Redesigning a two-helix minibinder against a BLUF domain-containing protein

The target is a BLUF domain-containing protein from unclassified Dokdonia, and the binder is a 90-residue minibinder.

Target sequence: MGSNMILGELFKWIRRSPKRFKTVCYISEHTSNLTHPKLSILLKKSQNYNINHSVNGVLISASNRFFQILEGEENEINELFERIQADDRHTNIIKLFNTTIDRPFFSSYNSSFRVGLGSDEINEINKYLSITANHPFEANVVGILNSMALSARLA

Starting binder sequence: MSKSDKKKKKKILKLLKKIAKIKKELKFLNGKQKEYYKNKANSDSDSDSESDEDKKKKKKVAKRGNKIGKKILRIQDLREAIVDIIKKIN

This is the structural model for those sequences.
């Protein structure tokens, strides 16, 4: 009757609702509130947070813009994206997609969540996407990254 | 409202119309992309090679992806231009 039975029931209760995975992709523009030292800190903190919360994906800053793919459990991704949309260090947010997924695509990419500064990081992501079969909207991701890389080169 | 401010508001309206047109174009392109990836996910294939038709479809989806990317950045630029004009209205 002791704690083992209670722990067993709690464990079943936690698992009785199947978890769904979600991916969100967006591009945004930096605001004047984001200085270069703050950018480096933001990237590092975002990477640490996402790894600790089992959020996979990428966060790239180039051409005065952010590009991000988030991948993880649906509730965590929804809550994280709400906080991202409220962050005053960027604005002009445009989602490329927000959809459920049936398997992870970035769990083995770098330390599961890659951060990067500069257009050179765009080439590495495009290379990874070319070898990762069946990523949802892969051509859309490549297209926006190509446009970001071109904008960074002209800046 | 001054003559200068009326001109600025007219410019803002023109930029908003451009954004609306681009959003309509994005909706069409994204519909085509969604259709492609839905069909690809439903495809049951154990072939080791792509047909010529599959190669053509890949080229089209990639071209649309590039168009989508350019149009998204264009919308961001237009929105920034509108914000800049708003800051100048008295």

Every structure and every outcome described here was computed; none of it was measured in an assay.

The first design carries the mutation D77E. With it, the predicted affinity of the binder for the target stays about where it was. D77 sits on the binder's helix 2, where it forms a salt bridge with the target's R65 but also lies close to E29, a like charge. E77 keeps the negative charge on a longer side chain and has no steady contact with the target. Perhaps losing the attraction and the repulsion together roughly cancels out. The starting design remains the current lead.

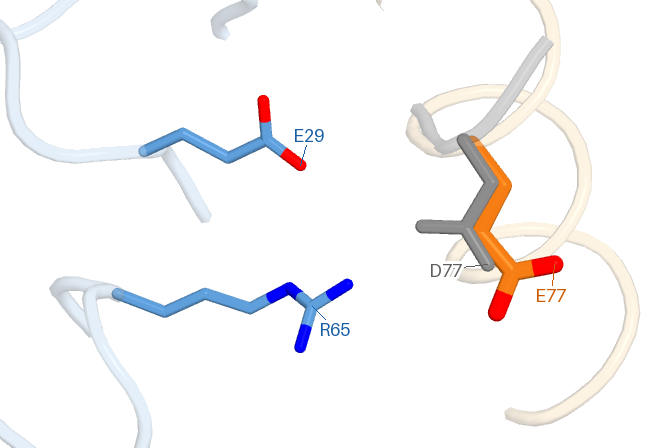
D77E in close-up, with the old side chain in gray, the new one in orange and the target's E29 and R65 in blue. Only one of the repeated predictions is pictured each time, with dashes for its possible hydrogen bonds; some don't hold up in repeat predictions, and the text doesn't count them.

The next design has the mutation G69S, also on helix 2. The predicted change in binding is a large decrease. G69 lies against the target's G143, I144 and S147, touching them only lightly. With S69 the model no longer settles on a trustworthy placement of the binder, so there are no new contacts to read. Serine is larger than glycine, and the likely trouble is a lack of room here. The lead is unchanged.

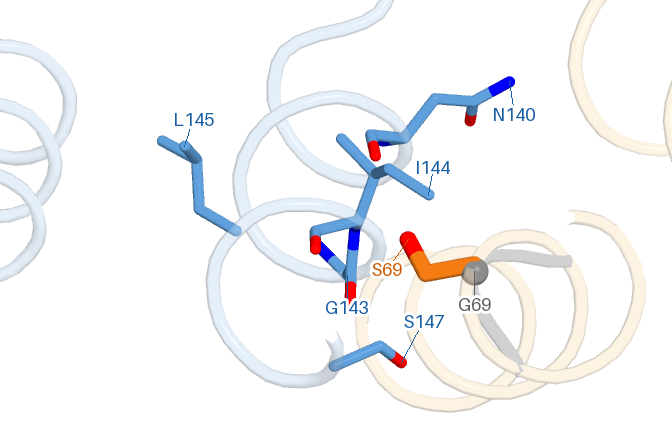
G69S laid onto the earlier design's pose, with the target's N140, G143, I144, L145 and S147.

Here Y37L, on the binder's helix 1, is examined. Predicted binding to the target is essentially unaffected by it. Y37 packs on the target's F137, and its side chain hydrogen-bonds to the backbone of E138 and A139. L37 gives up those hydrogen bonds and packs on P136 and F137 instead, while the binder's Q33 stops packing on N140. Greasy contact with the loop may make up for the lost polar ones. Y37 stays in the lead.

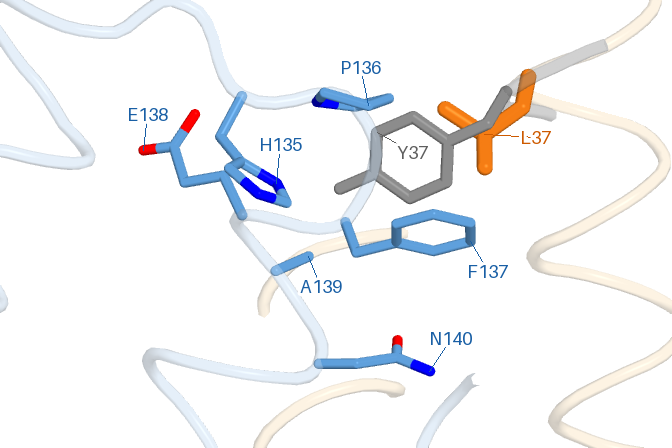
Y37L in close-up, with target residues H135 through N140.

The mutation in this design is N66P, on helix 2, and the verdict is strongly destabilizing for predicted binding. N66 hydrogen-bonds to the target's N146. With P66 the binder has no reliably predicted position on the target. Proline fits poorly within a helix, so the damage probably reaches beyond that one hydrogen bond. The lead keeps N66.

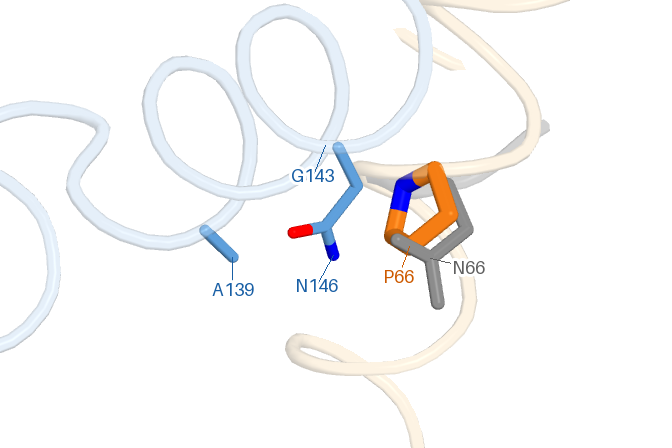
N66P laid onto the earlier design's pose, with the target's A139, G143 and N146.

Back on helix 1, the next mutation is Y37K. The short version is likely no change in binding. The side chain of K37 trades the tyrosine's contacts with F137, E138 and A139 for a hydrogen bond to the backbone of P136 and packing on that same residue. Elsewhere in the binder, Q33 no longer packs on N140, nor V61 on A139. A long, charged side chain can apparently still find a partner on this loop. The current lead stands.

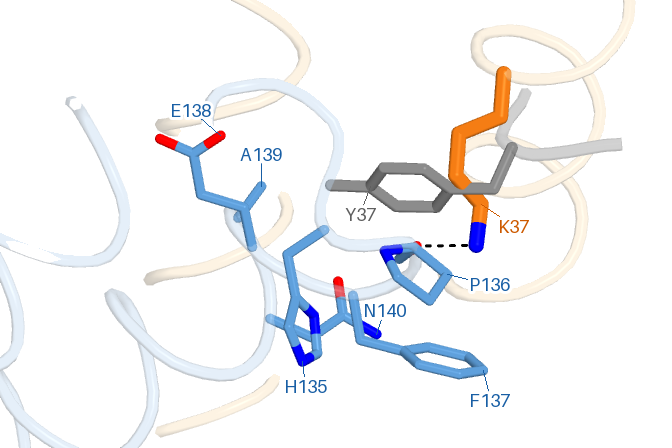
Y37K in close-up, with target residues H135 through N140.

The next design carries L73H, on helix 2. With it, the predicted affinity falls sharply. L73 packs on the target's R65, I144 and S147. H73 hydrogen-bonds to R65 but loses that packing. The rest of the interface shifts as well: the binder's E80 gains a salt bridge with R65, Y37 a hydrogen bond to E138 and Q76 packing on R65, while N30 and N66 lose their hydrogen bonds to N140 and N146, and I75 no longer packs on I94. The likeliest reading is that this spot wants a greasy side chain, and that new polar contacts don't repay its loss. L73 stays.

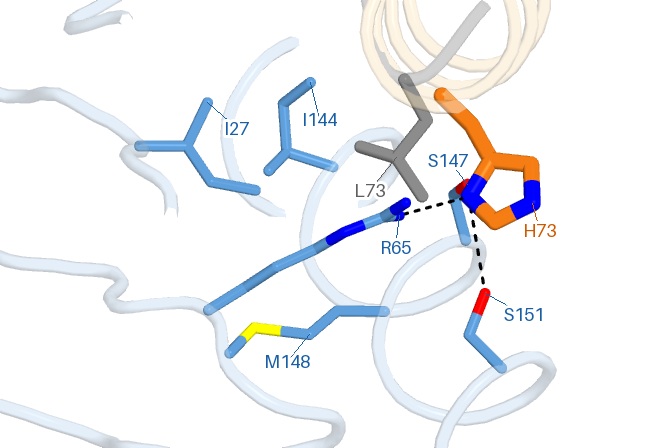
L73H in close-up, with the target's I27, R65, I144, S147, M148 and S151.

Q33E comes next, on helix 1, and the predicted change in binding is a large decrease. Q33 hydrogen-bonds to the target's N140 and packs on it. E33, similar in size but negatively charged, only grazes A139 and N140. Its neighbor Y37 now packs on A139 but lets go of F137 and the backbone of E138, and V61 no longer packs on A139. The weakened hold on N140 is a plausible cause, though the wider rearrangement may share the blame. The lead keeps Q33.

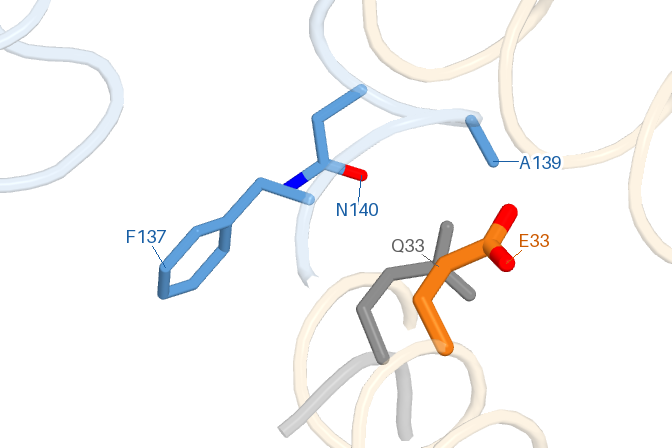
Q33E in close-up, with the target's F137, A139 and N140.

Here Y37W is examined, and predicted binding is more or less unaffected by it. W37 keeps an aromatic ring at this helix 1 position but moves along the loop, packing on the target's H135 and P136 and hydrogen-bonding through its side chain to the backbone of P136. The tyrosine's contacts with F137, E138 and A139 go, as does Q33's packing on N140. The new contacts may simply balance the old. The lead does not change.

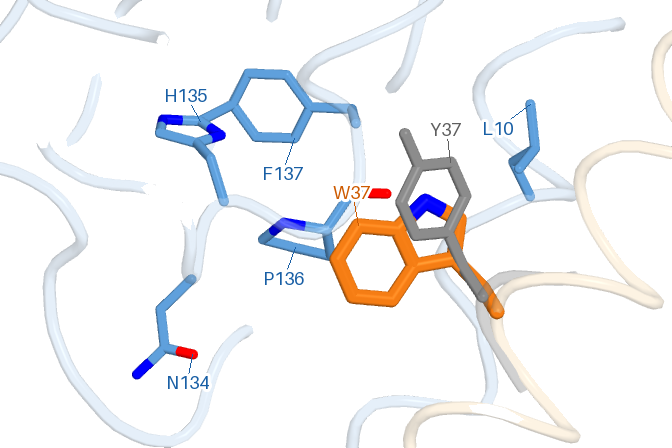
Y37W, with the old binder laid onto the new pose and the target's L10, N134, H135, P136 and F137.

The same position now takes isoleucine, Y37I, and the verdict is neutral for predicted binding. I37 packs on the target's P136 and F137, much as leucine does, without the tyrosine's hydrogen bonds to the backbone of E138 and A139. Once again, greasy packing on the loop may be compensating. Y37 is retained in the lead.

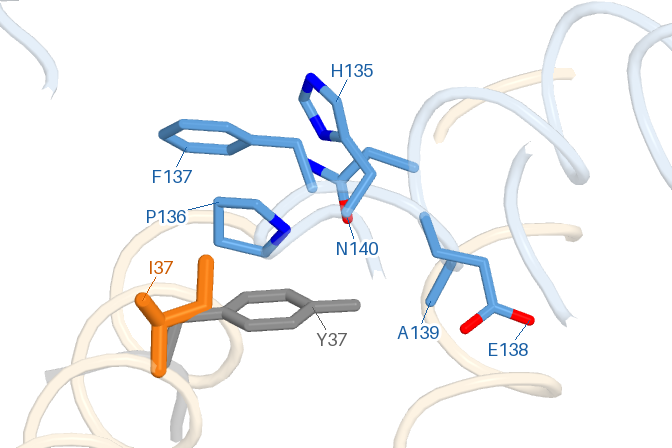
Y37I in close-up, with target residues H135 through N140.

The next mutation is K34N, on helix 1. The short version is likely no real change in binding. K34 lies at the edge of the interface, making only slight contact with the target's F137, and the shorter, uncharged N34 does no more. The binder's N30 loses its hydrogen bond to N140, at no evident cost. A side chain that contributes so little probably has little to lose. The lead still carries K34.

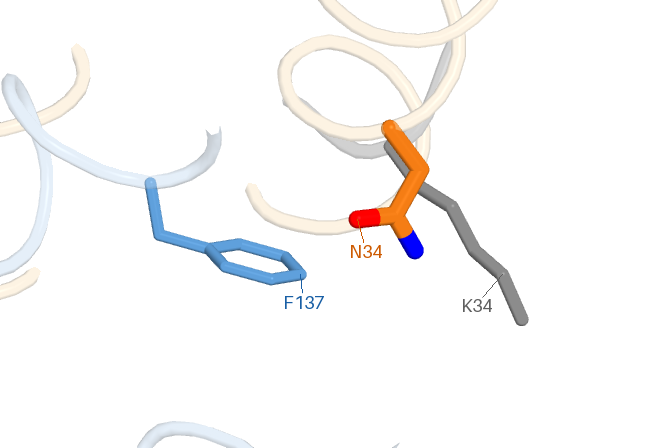
K34N in close-up, with the target's F137.

With E80R, on helix 2, the predicted affinity of the binder for the target rises. E80 sits close to the target's E29, negative against negative. R80 reverses the charge and forms a salt bridge with E29, although it also comes near R65, another positive charge. Next to it, the binder's R79 exchanges a hydrogen bond to N92 for one to the backbone of I93. Turning a repulsion into an attraction is the likely reason for the gain. E80R is carried forward, and the design containing it becomes the current lead.

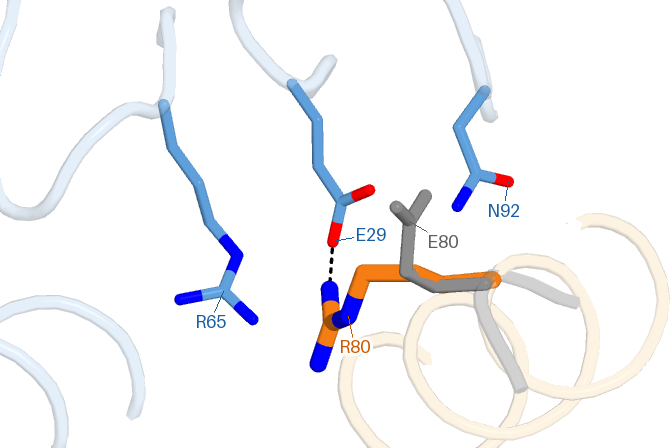
E80R in close-up, with the target's E29, R65 and N92.

N66G is made on that new lead, and the predicted change in binding is close to none. N66 hydrogen-bonds to the target's N146. G66 has no side chain to do so and merely brushes G143 and S147. That hydrogen bond therefore seems to add little, which fits the idea that the earlier proline failed because of its effect on the helix. The lead keeps N66.

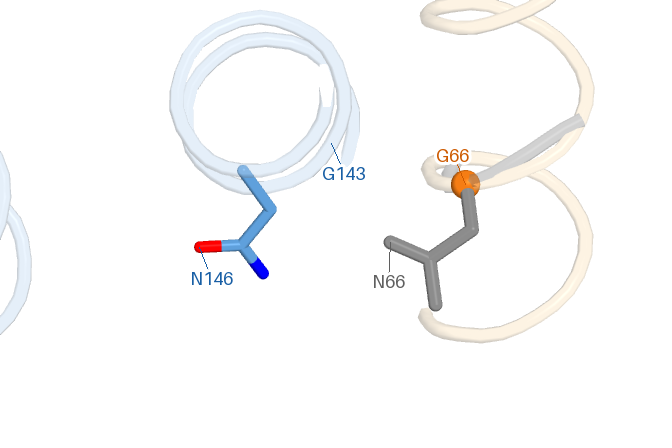
N66G in close-up, with the target's G143 and N146.

Here N66D is examined at the same position, and predicted binding is again about the same. D66 is nearly the size of asparagine but negatively charged. It loses the hydrogen bond to the target's N146 and has only faint contact with G143, N146 and S147. The position seems to tolerate the charge as well as the missing bond. The lead is as before.

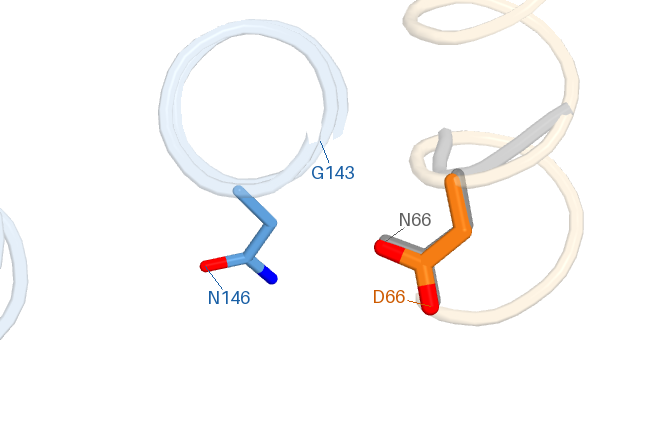
N66D in close-up, with the target's G143 and N146.

The next design carries Q33Y, on helix 1, and the verdict is destabilizing for predicted binding. In the current lead, Q33 hydrogen-bonds to the target's N140. The side chain of Y33 instead hydrogen-bonds to the backbone of P136, E138 and A139, and packs on F137, A139 and N140. Meanwhile Y37 loses its hydrogen bond to the backbone of A139, and V61 its packing there. On contacts alone this looks like a gain, so they don't explain the result. One possibility is that the bulky ring crowds its neighbors. Q33 stays.

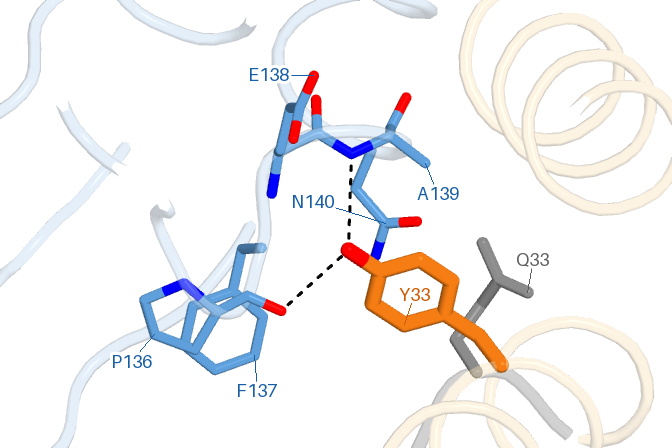
Q33Y in close-up, with the target's P136, F137, E138, A139 and N140.

The mutation I68V, on helix 2, comes next. The short version is likely better binding. I68 has only slight contact with the target's N140, whereas V68 packs on it. Valine is a little smaller and just as greasy, so it may simply fit better against N140. I68V is kept alongside E80R, and the design with both is the current lead.

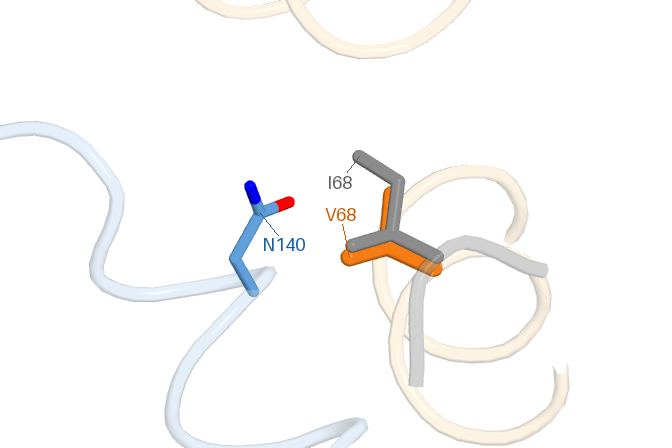
I68V in close-up, with the target's N140.

With D84N, farther along helix 2, the predicted affinity stays about where it was. Neither D84 nor N84 has a steady contact with the target. The mutation removes a negative charge, but away from the interface that seems to matter little. The lead keeps D84.

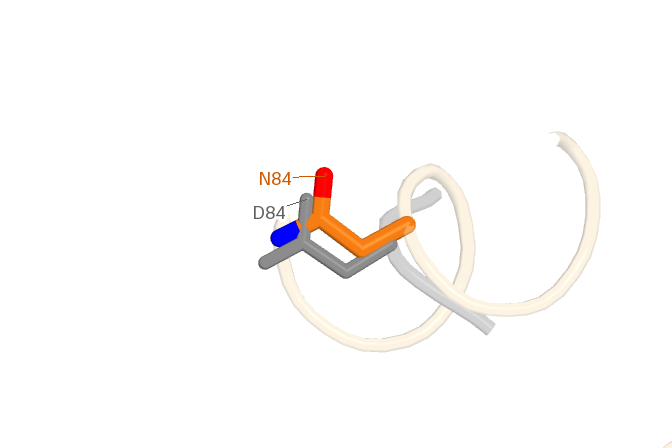
D84N in close-up, where no target residue is close enough to be drawn.

The next design has D54E, and its predicted change in binding is about none. This residue is at the other end of helix 2, and neither D54 nor E54 has a steady contact with the target. The charge is the same and only the length differs, so a neutral result is unsurprising. D54 remains in the lead.

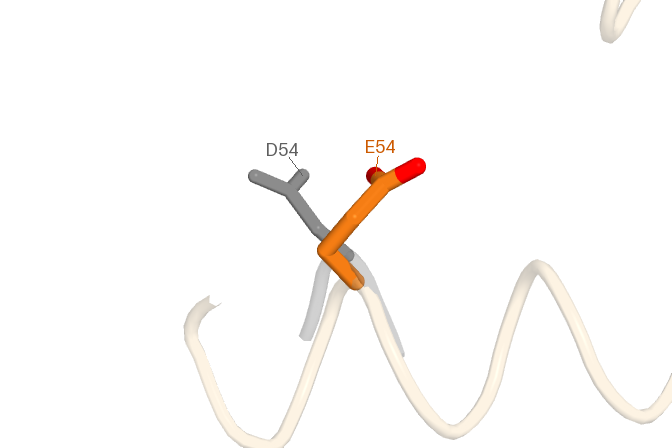
D54E in close-up, where no target residue is close enough to be drawn.

Here K70P, on helix 2, is examined, and predicted binding is greatly diminished by it. The backbone of K70 hydrogen-bonds to the target's S147. With P70 the model again finds no dependable placement for the binder. As at position 66, proline probably disturbs the helix, and here it sits at a residue whose backbone touches the target. K70 stays.

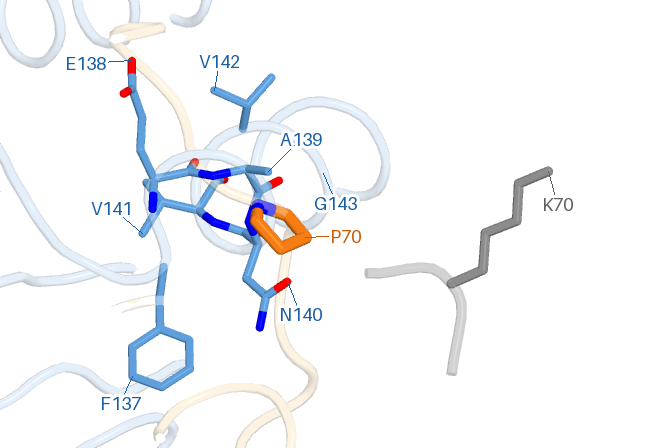
K70P laid onto the earlier design's pose, with target residues F137 through G143.

The best design of the run is therefore the starting binder with E80R and I68V, predicted to bind far better than the start.

Final binder sequence: MSKSDKKKKKKILKLLKKIAKIKKELKFLNGKQKEYYKNKANSDSDSDSESDEDKKKKKKVAKRGNKVGKKILRIQDLRRAIVDIIKKIN

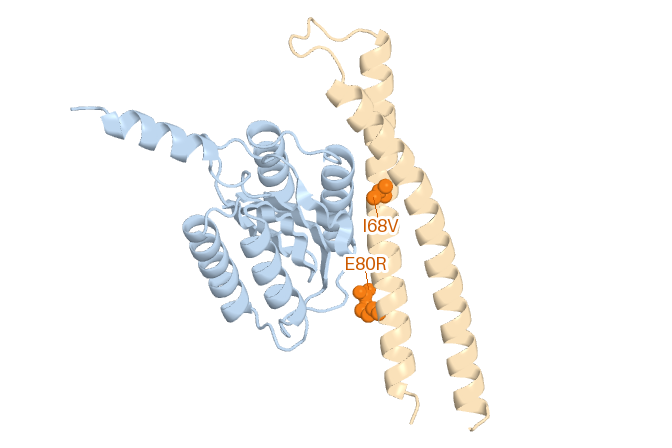
The whole final complex, with the target in pale blue, the binder in pale orange and the side chains that differ from the start as orange spheres.

What does this target want from a binder? The predictions favor a helix 2 that matches the target's charges and keeps its greasy contacts. Near the target's E29, a positive side chain at position 80 is preferred to a negative one. Close by, D77 pairs with R65, but D77E suggests that this salt bridge is not essential. At position 73 leucine is favored over histidine, in keeping with its packing on R65 and S147. At 68 valine is favored over isoleucine, by the side of N140. Position 69 is best left as glycine, since even serine appears to be too much there.

On helix 1, glutamine at position 33 is the clearest preference. Both the charged glutamate and the bulky tyrosine are predicted to be worse, and both lose its hydrogen bond to N140. Position 37 is far more forgiving: tyrosine, leucine, isoleucine, tryptophan and lysine all come out about equal against the loop around P136 and F137. Position 66 accepts asparagine, glycine or aspartate, and the final design no longer relies on a contact there.

The thing to avoid most is proline within helix 2, which is predicted to be very damaging at both 66 and 70. Changes at 54 and 84, away from the target, neither help nor hurt. I72, I75, Q76 and R79 also line the final interface, packing mainly on I94 and N92, but none of them was varied, so how much each matters remains open.